Designing a nanobody against ZapA from Peptoniphilus

The surface of interest on the cell division protein ZapA from Peptoniphilus is mostly helical, with a few loop residues. It mixes nonpolar methionines, isoleucines and alanines with polar and charged side chains. The binder is a nanobody (VHH) of 122 residues.

Target sequence: MAKFKFRDNTLKLDIEDKVYNIDISNFEQSEKLLTIAKDAMEIGDKGNSEKTVETMLMMIQDAIDTILGNGATEEIFKDRKVNLLDLLDLLAYITEEITEFRSNKLERIYSVNRKNELAD

Starting nanobody: QVQLVETGGGLVQAGGSLRLSCAASGNIAGVKIYGWYRQAPGKQRELVAAIRKGGNTVYADSVQGRFTISRDNAKNAVYLQMNSLTPEDTAVYFCNALEKLNGEILDYEEYWGQGTQVTVSS

Modelled complex:
């Protein structure tokens, strides 16, 4: 008996014992989120001579909140001072997880198409 | 074309309080970061406080515990409550806004107010 059930396209990340959900049901949106993360890491790497360090850190936090949801960095850093190395570590983690989740979703789609092709 | 209008400056005795207000007007897509800066005569402009749209704040060490930054996103406004003022707080205070264009992190527009004088007499 064949059954079909829609899969959960939400990426769940456990960051400092809190769970954050990223909706990547749209591949265009996942590309946008990855671009945001990479741009934020570039700010951390190169700096911006026209902005204070505090403002640069706030821009990176804004990028992470855009990816994880409003208030995410305030919650993640509630018991620790915001710093550049932690922000870059977090961005690297997020980037890796989005990339891997997207790759796994593509493999499932390919598997379904392959079954349809072999039915003949 | 965001324009920033500061109000609330003035003369106050040491130990007193002032509340600065800054309203952003024009075609505002969304201010992500508001800041208050100050500049005393002959000194570099320095960050006093900043606040992100999510509410997260940062303060200069010299004002920590005495000043409170807040924002009202519905009114596109930012405020600075200044308590326990000392003559060292005398400066022109500037409102700053970073507006994000099209959701891109590296494409911020920066706006400055014209400044409001705060004078604390001993």
């Amino acid at each position: 008996m064949a059954k079909f059930k829609f899969r959960d396209n939400t990426l769940k990340l456990d960051i400092e014992d809190k769970v954050y959900n990223i909706d990547i049901s749209n591949f265009e949106q996942s590309e946008k989120l990855l671009t945001i993360a990479k741009d934020a890491m570039e700010i951390g790497d190169k700096g911006n001579s026209e902005k204070t360090v505090e403002t640069m850190l706030m821009m990176i936090q804004d990028a992470i909140d855009t990816i994880l949801g409003n208030g995410a960095t305030e919650e993640i850093f509630k018991d620790r001072k915001v710093n550049l190395l932690d922000l870059l570590d977090l961005l690297a983690y997020i980037t890796e997880e989005i990339t891997e989740f997207r790759s796994n979703k593509l493999e499932r789609i390919y598997s379904v198409n392959r079954k349809n092709e072999l039915a003949d | 074309q965001v324009q920033l209008v500061e109000t609330g400056g003035g003369l106050v005795q040491a130990g007193g309080s002032l509340r600065l207000s800054c309203a952003a007007s024009g075609n505002i897509a969304g201010v992500k970061i508001y800041g208050w800066y100050r500049q005393a005569p002959g000194k570099q402009r320095e960050l006093v406080a900043a606040i992100r749209k999510g509410g997260n704040t940062v303060y200069a060490d010299s004002v920590q515990g005495r000043f409170t930054i807040s924002r009202d996103n519905a009114k596109n406004a930012v405020y600075l409550q200044m308590n326990s003022l000392t003559p060292e707080d005398t400066a022109v205070y500037f409102c700053n806004a970073l507006e994000k264009l099209n959701g891109e992190i590296l494409d911020y527009e920066e706006y400055w107010g014209q400044g409001t004088q705060v004078t604390v007499s001993s």

Residues are numbered sequentially along each chain, not by an antibody scheme, and CDR1, CDR2 and CDR3 are the nanobody's variable loops. Every structure and outcome here is computed, and none is measured. The starting nanobody has no reliably predicted position on ZapA, and it serves as the first running best.

1. What happens when the nanobody takes L98R and Y108F, both in CDR3? The design ranks lower than the start. One mutation puts a positive charge in place of a nonpolar side chain, and the other removes a hydroxyl from an aromatic ring. Neither nanobody is placed on the target with confidence, so contacts cannot explain the result. The start remains the running best.

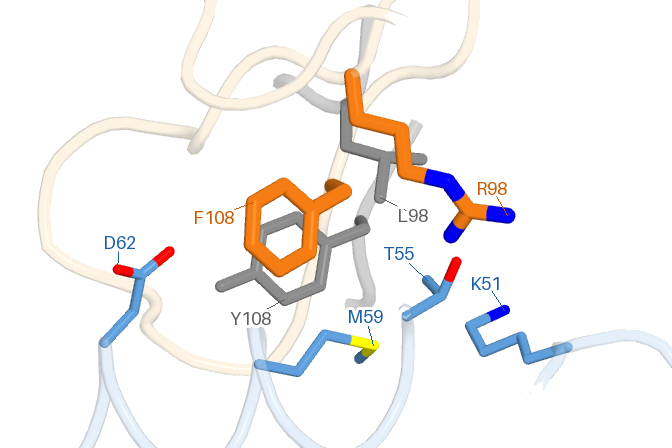
L98R and Y108F are shown with target K51, T55, M59 and D62, with old side chains in gray, new ones in orange and target residues in blue. The close-ups each come from a single predicted structure, whose polar contacts are dashed; the text follows the consensus of the predictions, so the two can differ.

2. How does I105R, in CDR3, compare with the start? It comes out far ahead in the prediction. The nanobody now takes a definite position, in which R105 rests against target T35 and forms a salt bridge with target D39. Isoleucine cannot pair with a carboxylate, whereas arginine offers a positive tip on a long stem that can also pack. This pairing plausibly anchors the loop to the helix. I105R is carried forward in the new running best.

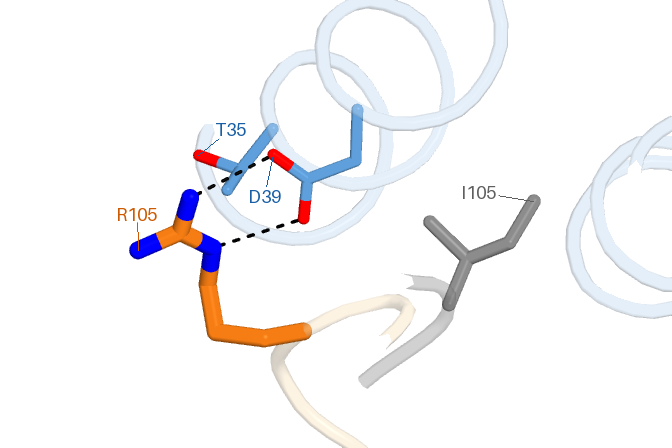
I105R is shown with target T35 and D39, with the two designs superimposed.

3. What is the effect of L106I, which swaps a CDR3 leucine for its isomer? It is predicted to be deleterious. Both side chains lie against target D39, A40, I43 and A63, but the hydrogen bond from the backbone of nanobody residue 106 to target D39 disappears. Nanobody K32 also stops packing against target D62. Isoleucine branches closer to the backbone, which may bend the loop away from its hydrogen-bonding geometry. L106 stays.

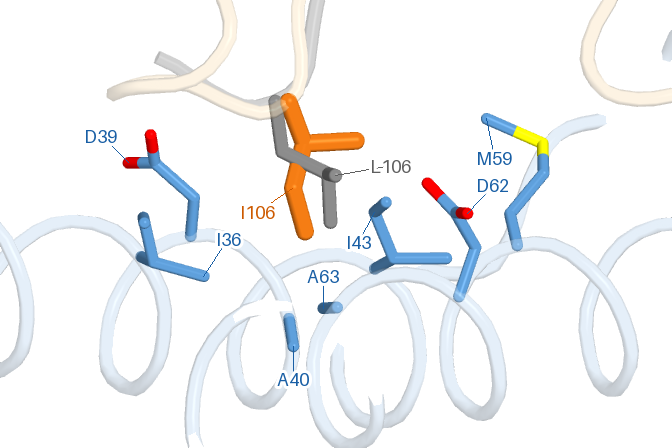
L106I is shown among target I36, D39, A40, I43, M59, D62 and A63.

4. Where does a design with I33V in CDR1 rank? It ranks far lower than the running best. I33 touches target M58 and M59, and with valine the nanobody no longer has a dependable placement. Valine is just one carbon smaller, which suggests that reaching these two methionines is important to the whole fit. The mutation is discarded.

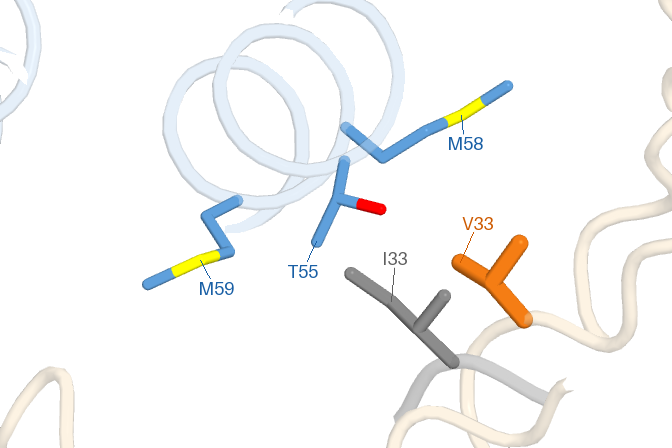
I33V is shown with target T55, M58 and M59.

5. What follows from the neighboring CDR3 mutations E104D and R105P? The design is far inferior by the score. In the running best, nanobody E104 forms a salt bridge with target K32 and nanobody R105 forms one with target D39, but the variant cannot be placed with confidence. Aspartate keeps its predecessor's charge, while proline removes a charge and constrains the backbone. R105P is therefore the likelier cause, although this design does not separate the two. Neither is kept.

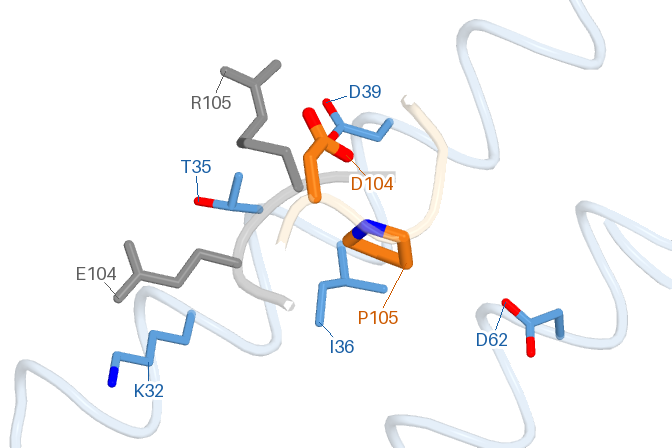
E104D and R105P are shown with target K32, T35, I36, D39 and D62, with the two designs superimposed.

6. How does the nanobody fare with N56F in CDR2 and Y108F in CDR3? It comes out behind in the prediction. N56 touches only target E74, while F56 also reaches target Q61 and V82. F108 lies against target M59 and D62, but lacks the hydroxyl for the hydrogen bond that Y108 makes to D62. Nanobody K32 also loses its salt bridge with target D62, and nanobody L98 loses its contact with target K51. The polar losses may outweigh the added packing, and the running best is unchanged.

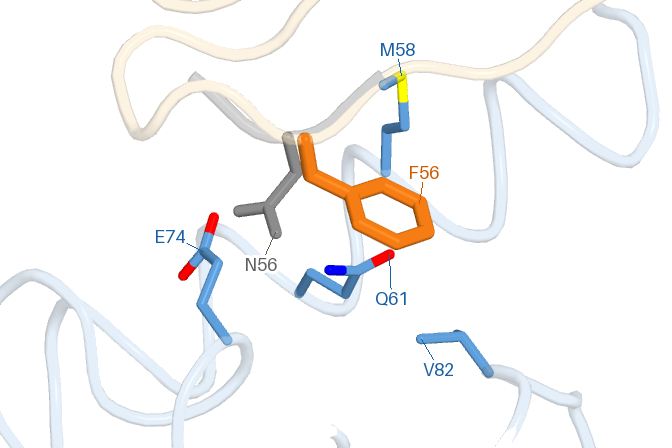
N56F is shown with target M58, Q61, E74 and V82.

7. What do K32Y in the nanobody's CDR1 and R105M in its CDR3 do together? They are predicted to be strongly deleterious. Y32 still touches target D62, but a hydrogen bond replaces the salt bridge. M105 finds no stable partner where arginine engages target T35 and D39. Also gone are the packing of nanobody N56 against target E74, that of nanobody E104 against target K32, and the backbone hydrogen bond from nanobody L106 to target D39. Removing two positive charges that face aspartates probably loosens the interface, though the share of each is unknown. Both mutations are dropped.

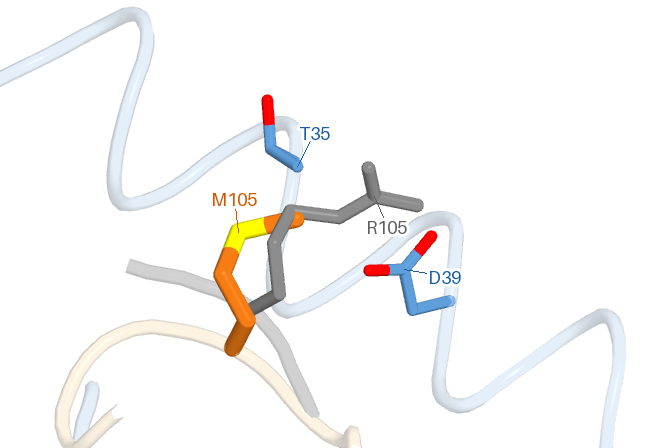
R105M is shown with target T35 and D39.

8. What comes of K32R in the nanobody's CDR1 combined with E104D in its CDR3? The design is superior by the score. Like the lysine before it, R32 packs and forms a salt bridge with target D62, and D104 preserves the same two interactions with target K32. The contacts thus do not explain the gain. Arginine's broader charged group or aspartate's shorter, less flexible chain might help, but neither mutation can be credited alone. Both join I105R in the running best.

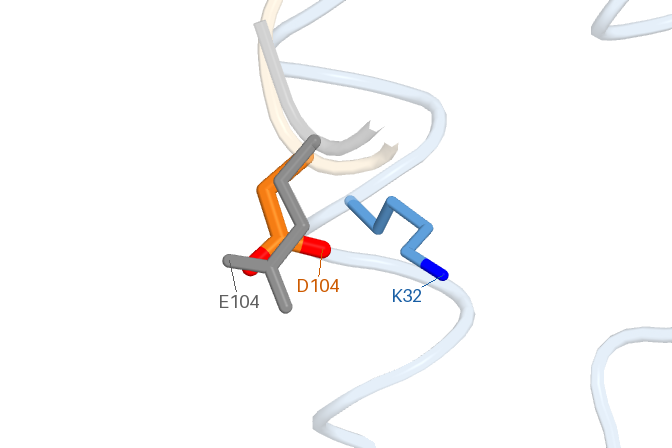
E104D is shown with target K32.

9. How do I51V in CDR2 and L98R in CDR3 affect the ranking? The design ranks far lower. Nanobody residue 51 only grazes target M58 in either form. L98 sits against target K51 and M59, whereas R98 merely brushes target T55 and M59. Nanobody L47 gains a contact with target T55 and nanobody K100 a hydrogen bond to target T66, but nanobody Y37 loses its hydrogen bond to target T55 and nanobody E110 its salt bridge with target K51. An arginine beside a lysine and a methionine is a plausible mismatch, although I51V may contribute. Neither is retained.

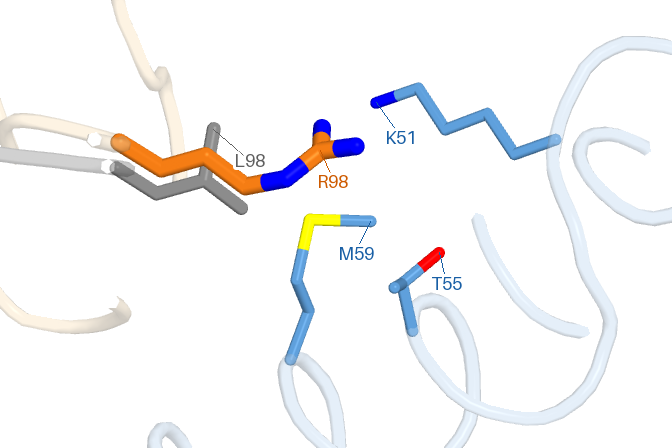
L98R is shown with target K51, T55 and M59.

10. What does L98I, in CDR3, do on its own? It is predicted to be deleterious. I98 keeps the contact with target M59 but gives up the one with target K51, and nanobody L106 trades target I43 for target I36. Since the two isomers are similarly nonpolar, shape is the likely issue: leucine's more distant branch seems better placed to reach the lysine. L98 remains.

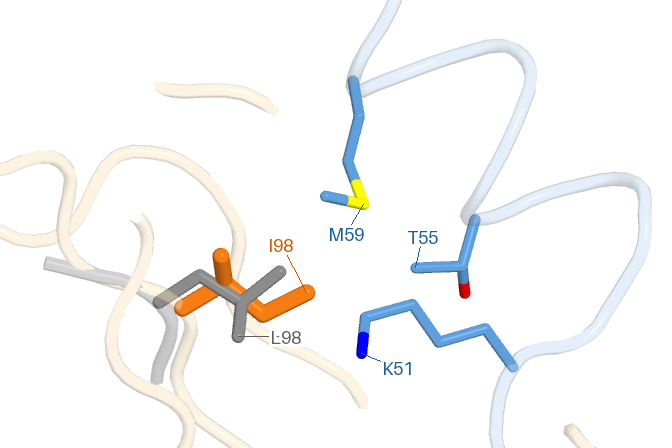
L98I is shown with target K51, T55 and M59.

11. Where do T57A in CDR2 and E110Q in CDR3 leave the design? It comes out behind the running best in the prediction. Nanobody residue 57 makes only glancing contact with target M58 before and after. E110 forms a salt bridge with target K51, while the neutral Q110 just skims target E50 and K51. The lost charge pair is the most apparent explanation, though T57A is not tested separately. The pair is set aside.

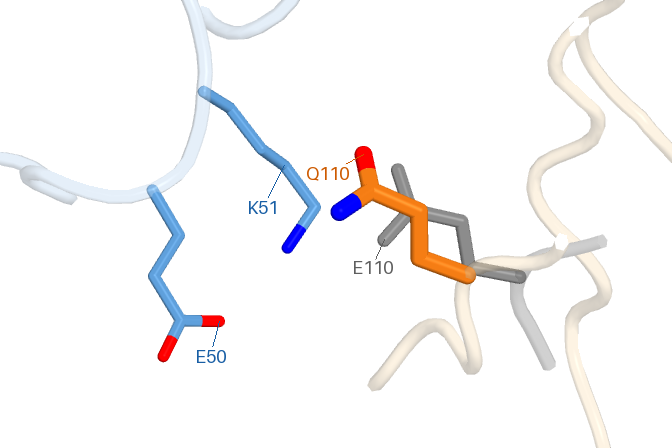
E110Q is shown with target E50 and K51.

12. What is the result of L106R in CDR3? The design is far inferior by the score. L106 fits against target D39, A40, I43 and A63, while R106 touches only D39 and loses the backbone hydrogen bond to it. Further losses are the hydrogen bond from nanobody Y37 to target T55 and the packing of nanobody L47 and R105 against target E54 and T35, respectively. Despite the nearby aspartate, this patch is mostly nonpolar and probably accommodates a long charged side chain poorly. The running best keeps its leucine.

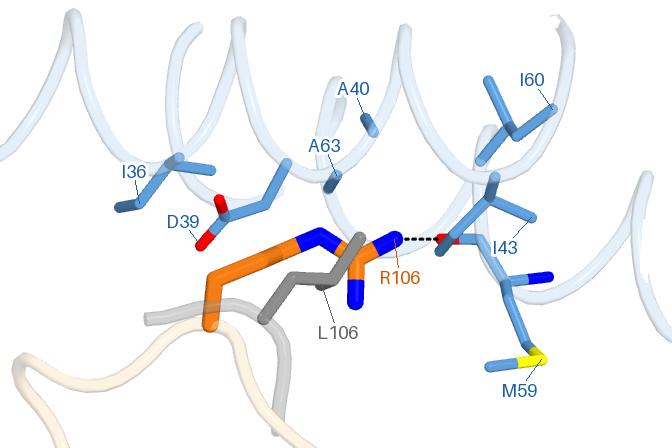
L106R is shown among target I36, D39, A40, I43, M59, I60 and A63.

13. How does the design respond to R32K in CDR1 and A50R in CDR2? The pair is predicted to be strongly deleterious. In the running best, R32 pairs with target D62 and A50 lies against target M58, but the variant has no trustworthy placement. Earlier designs hold a definite position with lysine at nanobody residue 32, so suspicion falls mainly on A50R, which may force a large charged group into a space suited to a methyl. Neither mutation is adopted.

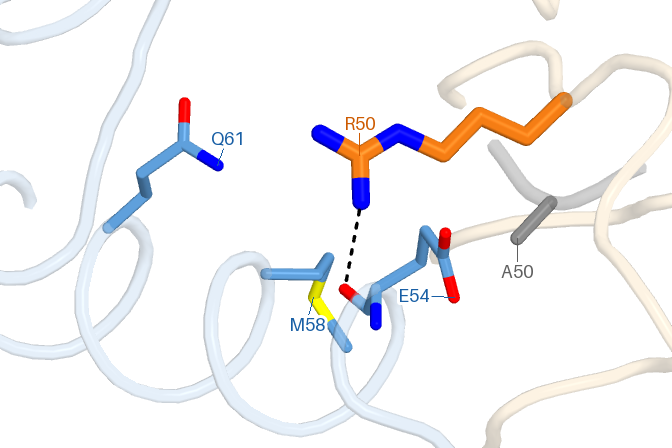
A50R is shown with target E54, M58 and Q61.

14. What happens with N56F in CDR2 and G103E in CDR3? The design ranks lower. F56 keeps the contact with target E74 and adds target N70 and G71, while nanobody residue 103 hardly meets target I36 in either form. Elsewhere, nanobody I33, V58 and L98 lose their packing against target M59, E54 and K51, respectively. The ring might shift the nanobody, or replacing a flexible glycine might reshape CDR3, and the contacts do not distinguish these possibilities. The running best stands.

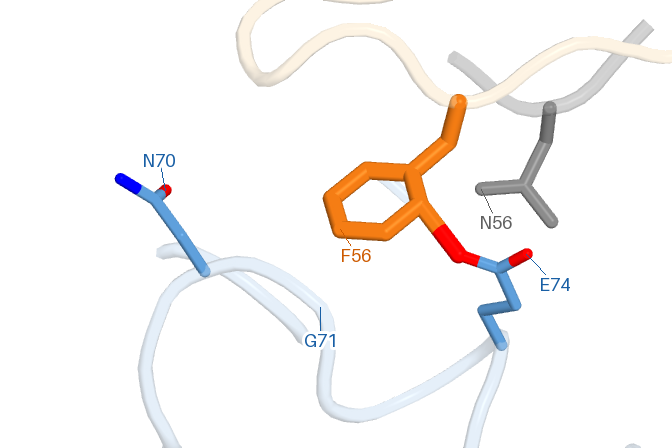
N56F is shown with target N70, G71 and E74.

15. What is the effect of G54T and N56Y, both in CDR2? Together they are predicted to be beneficial. G54 scarcely reaches target E74, whereas T54 packs against it and forms a hydrogen bond with it. Y56 keeps the contact with target E74 and extends to target M58, Q61 and V82. The unchanged nanobody R52 also gains a hydrogen bond to the backbone of target Q61 and a salt bridge with target E74. The loop appears to settle more fully around this glutamate, though the gain cannot be divided between the mutations. Both are carried forward.

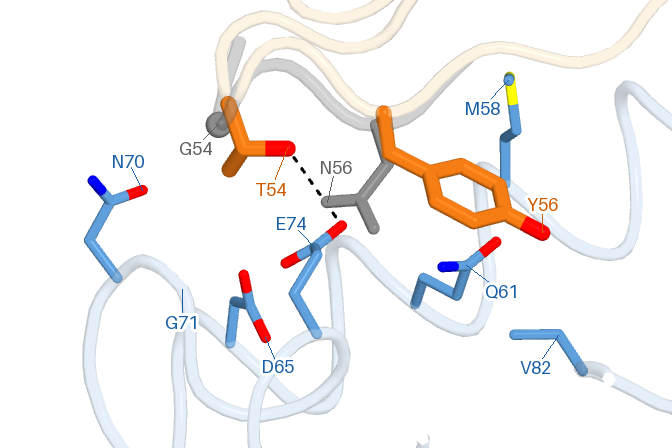
G54T and N56Y are shown with target M58, Q61, D65, N70, G71, E74 and V82.

Design 15 is the best overall. It carries K32R, G54T, N56Y, E104D and I105R, ranks far higher than the start, and has a confidently predicted interface.

Final nanobody: QVQLVETGGGLVQAGGSLRLSCAASGNIAGVRIYGWYRQAPGKQRELVAAIRKTGYTVYADSVQGRFTISRDNAKNAVYLQMNSLTPEDTAVYFCNALEKLNGDRLDYEEYWGQGTQVTVSS

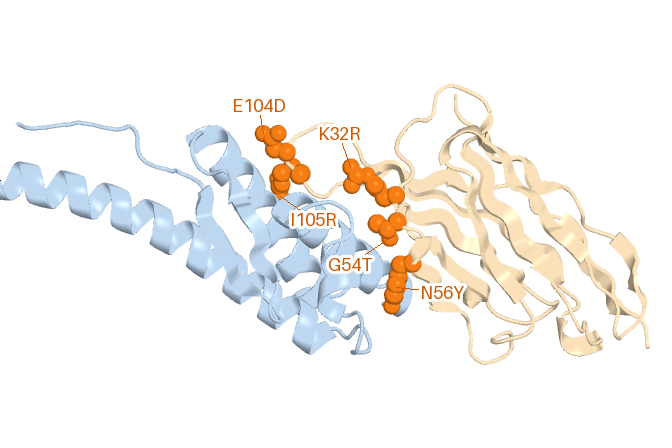
The whole final complex is shown with the target in pale blue, the nanobody in pale orange and the side chains that differ from the start as orange spheres.

On this surface of ZapA, the predictions favor a binder that matches individual charges. Nanobody R105 pairs with target D39, and it is the one mutation shown to bring a large predicted gain by itself. Nanobody R32 meets target D62, and nanobody R52 meets target D65 and E74. The target's K32 and K51 are matched by acidic side chains, nanobody D104 and E110.

The predictions also favor closely fitted nonpolar side chains: nanobody I33, A50 and V58 at the target's M58 and M59 patch, nanobody L98 against target K51, and nanobody L106 against target A40 and A63. Hydroxyl-bearing residues complete the interface, with nanobody Y37, T54 and Y108 hydrogen bonding to target T55, E74 and D62, respectively. Tyrosine at nanobody position 56 is favored in combination with T54, while both designs with phenylalanine there, each with a second mutation, rank lower.

The predictions argue against removing the charges at nanobody positions 32, 105 and 110, losing the hydroxyl at 108, or placing arginine at 50 or 98, although that evidence comes from paired mutations. The single mutations give a firmer warning: arginine at nanobody position 106 is strongly disfavored, and even the conservative I33V, L98I and L106I are predicted to be deleterious, so the shape of a nonpolar side chain needs as much care as its chemistry.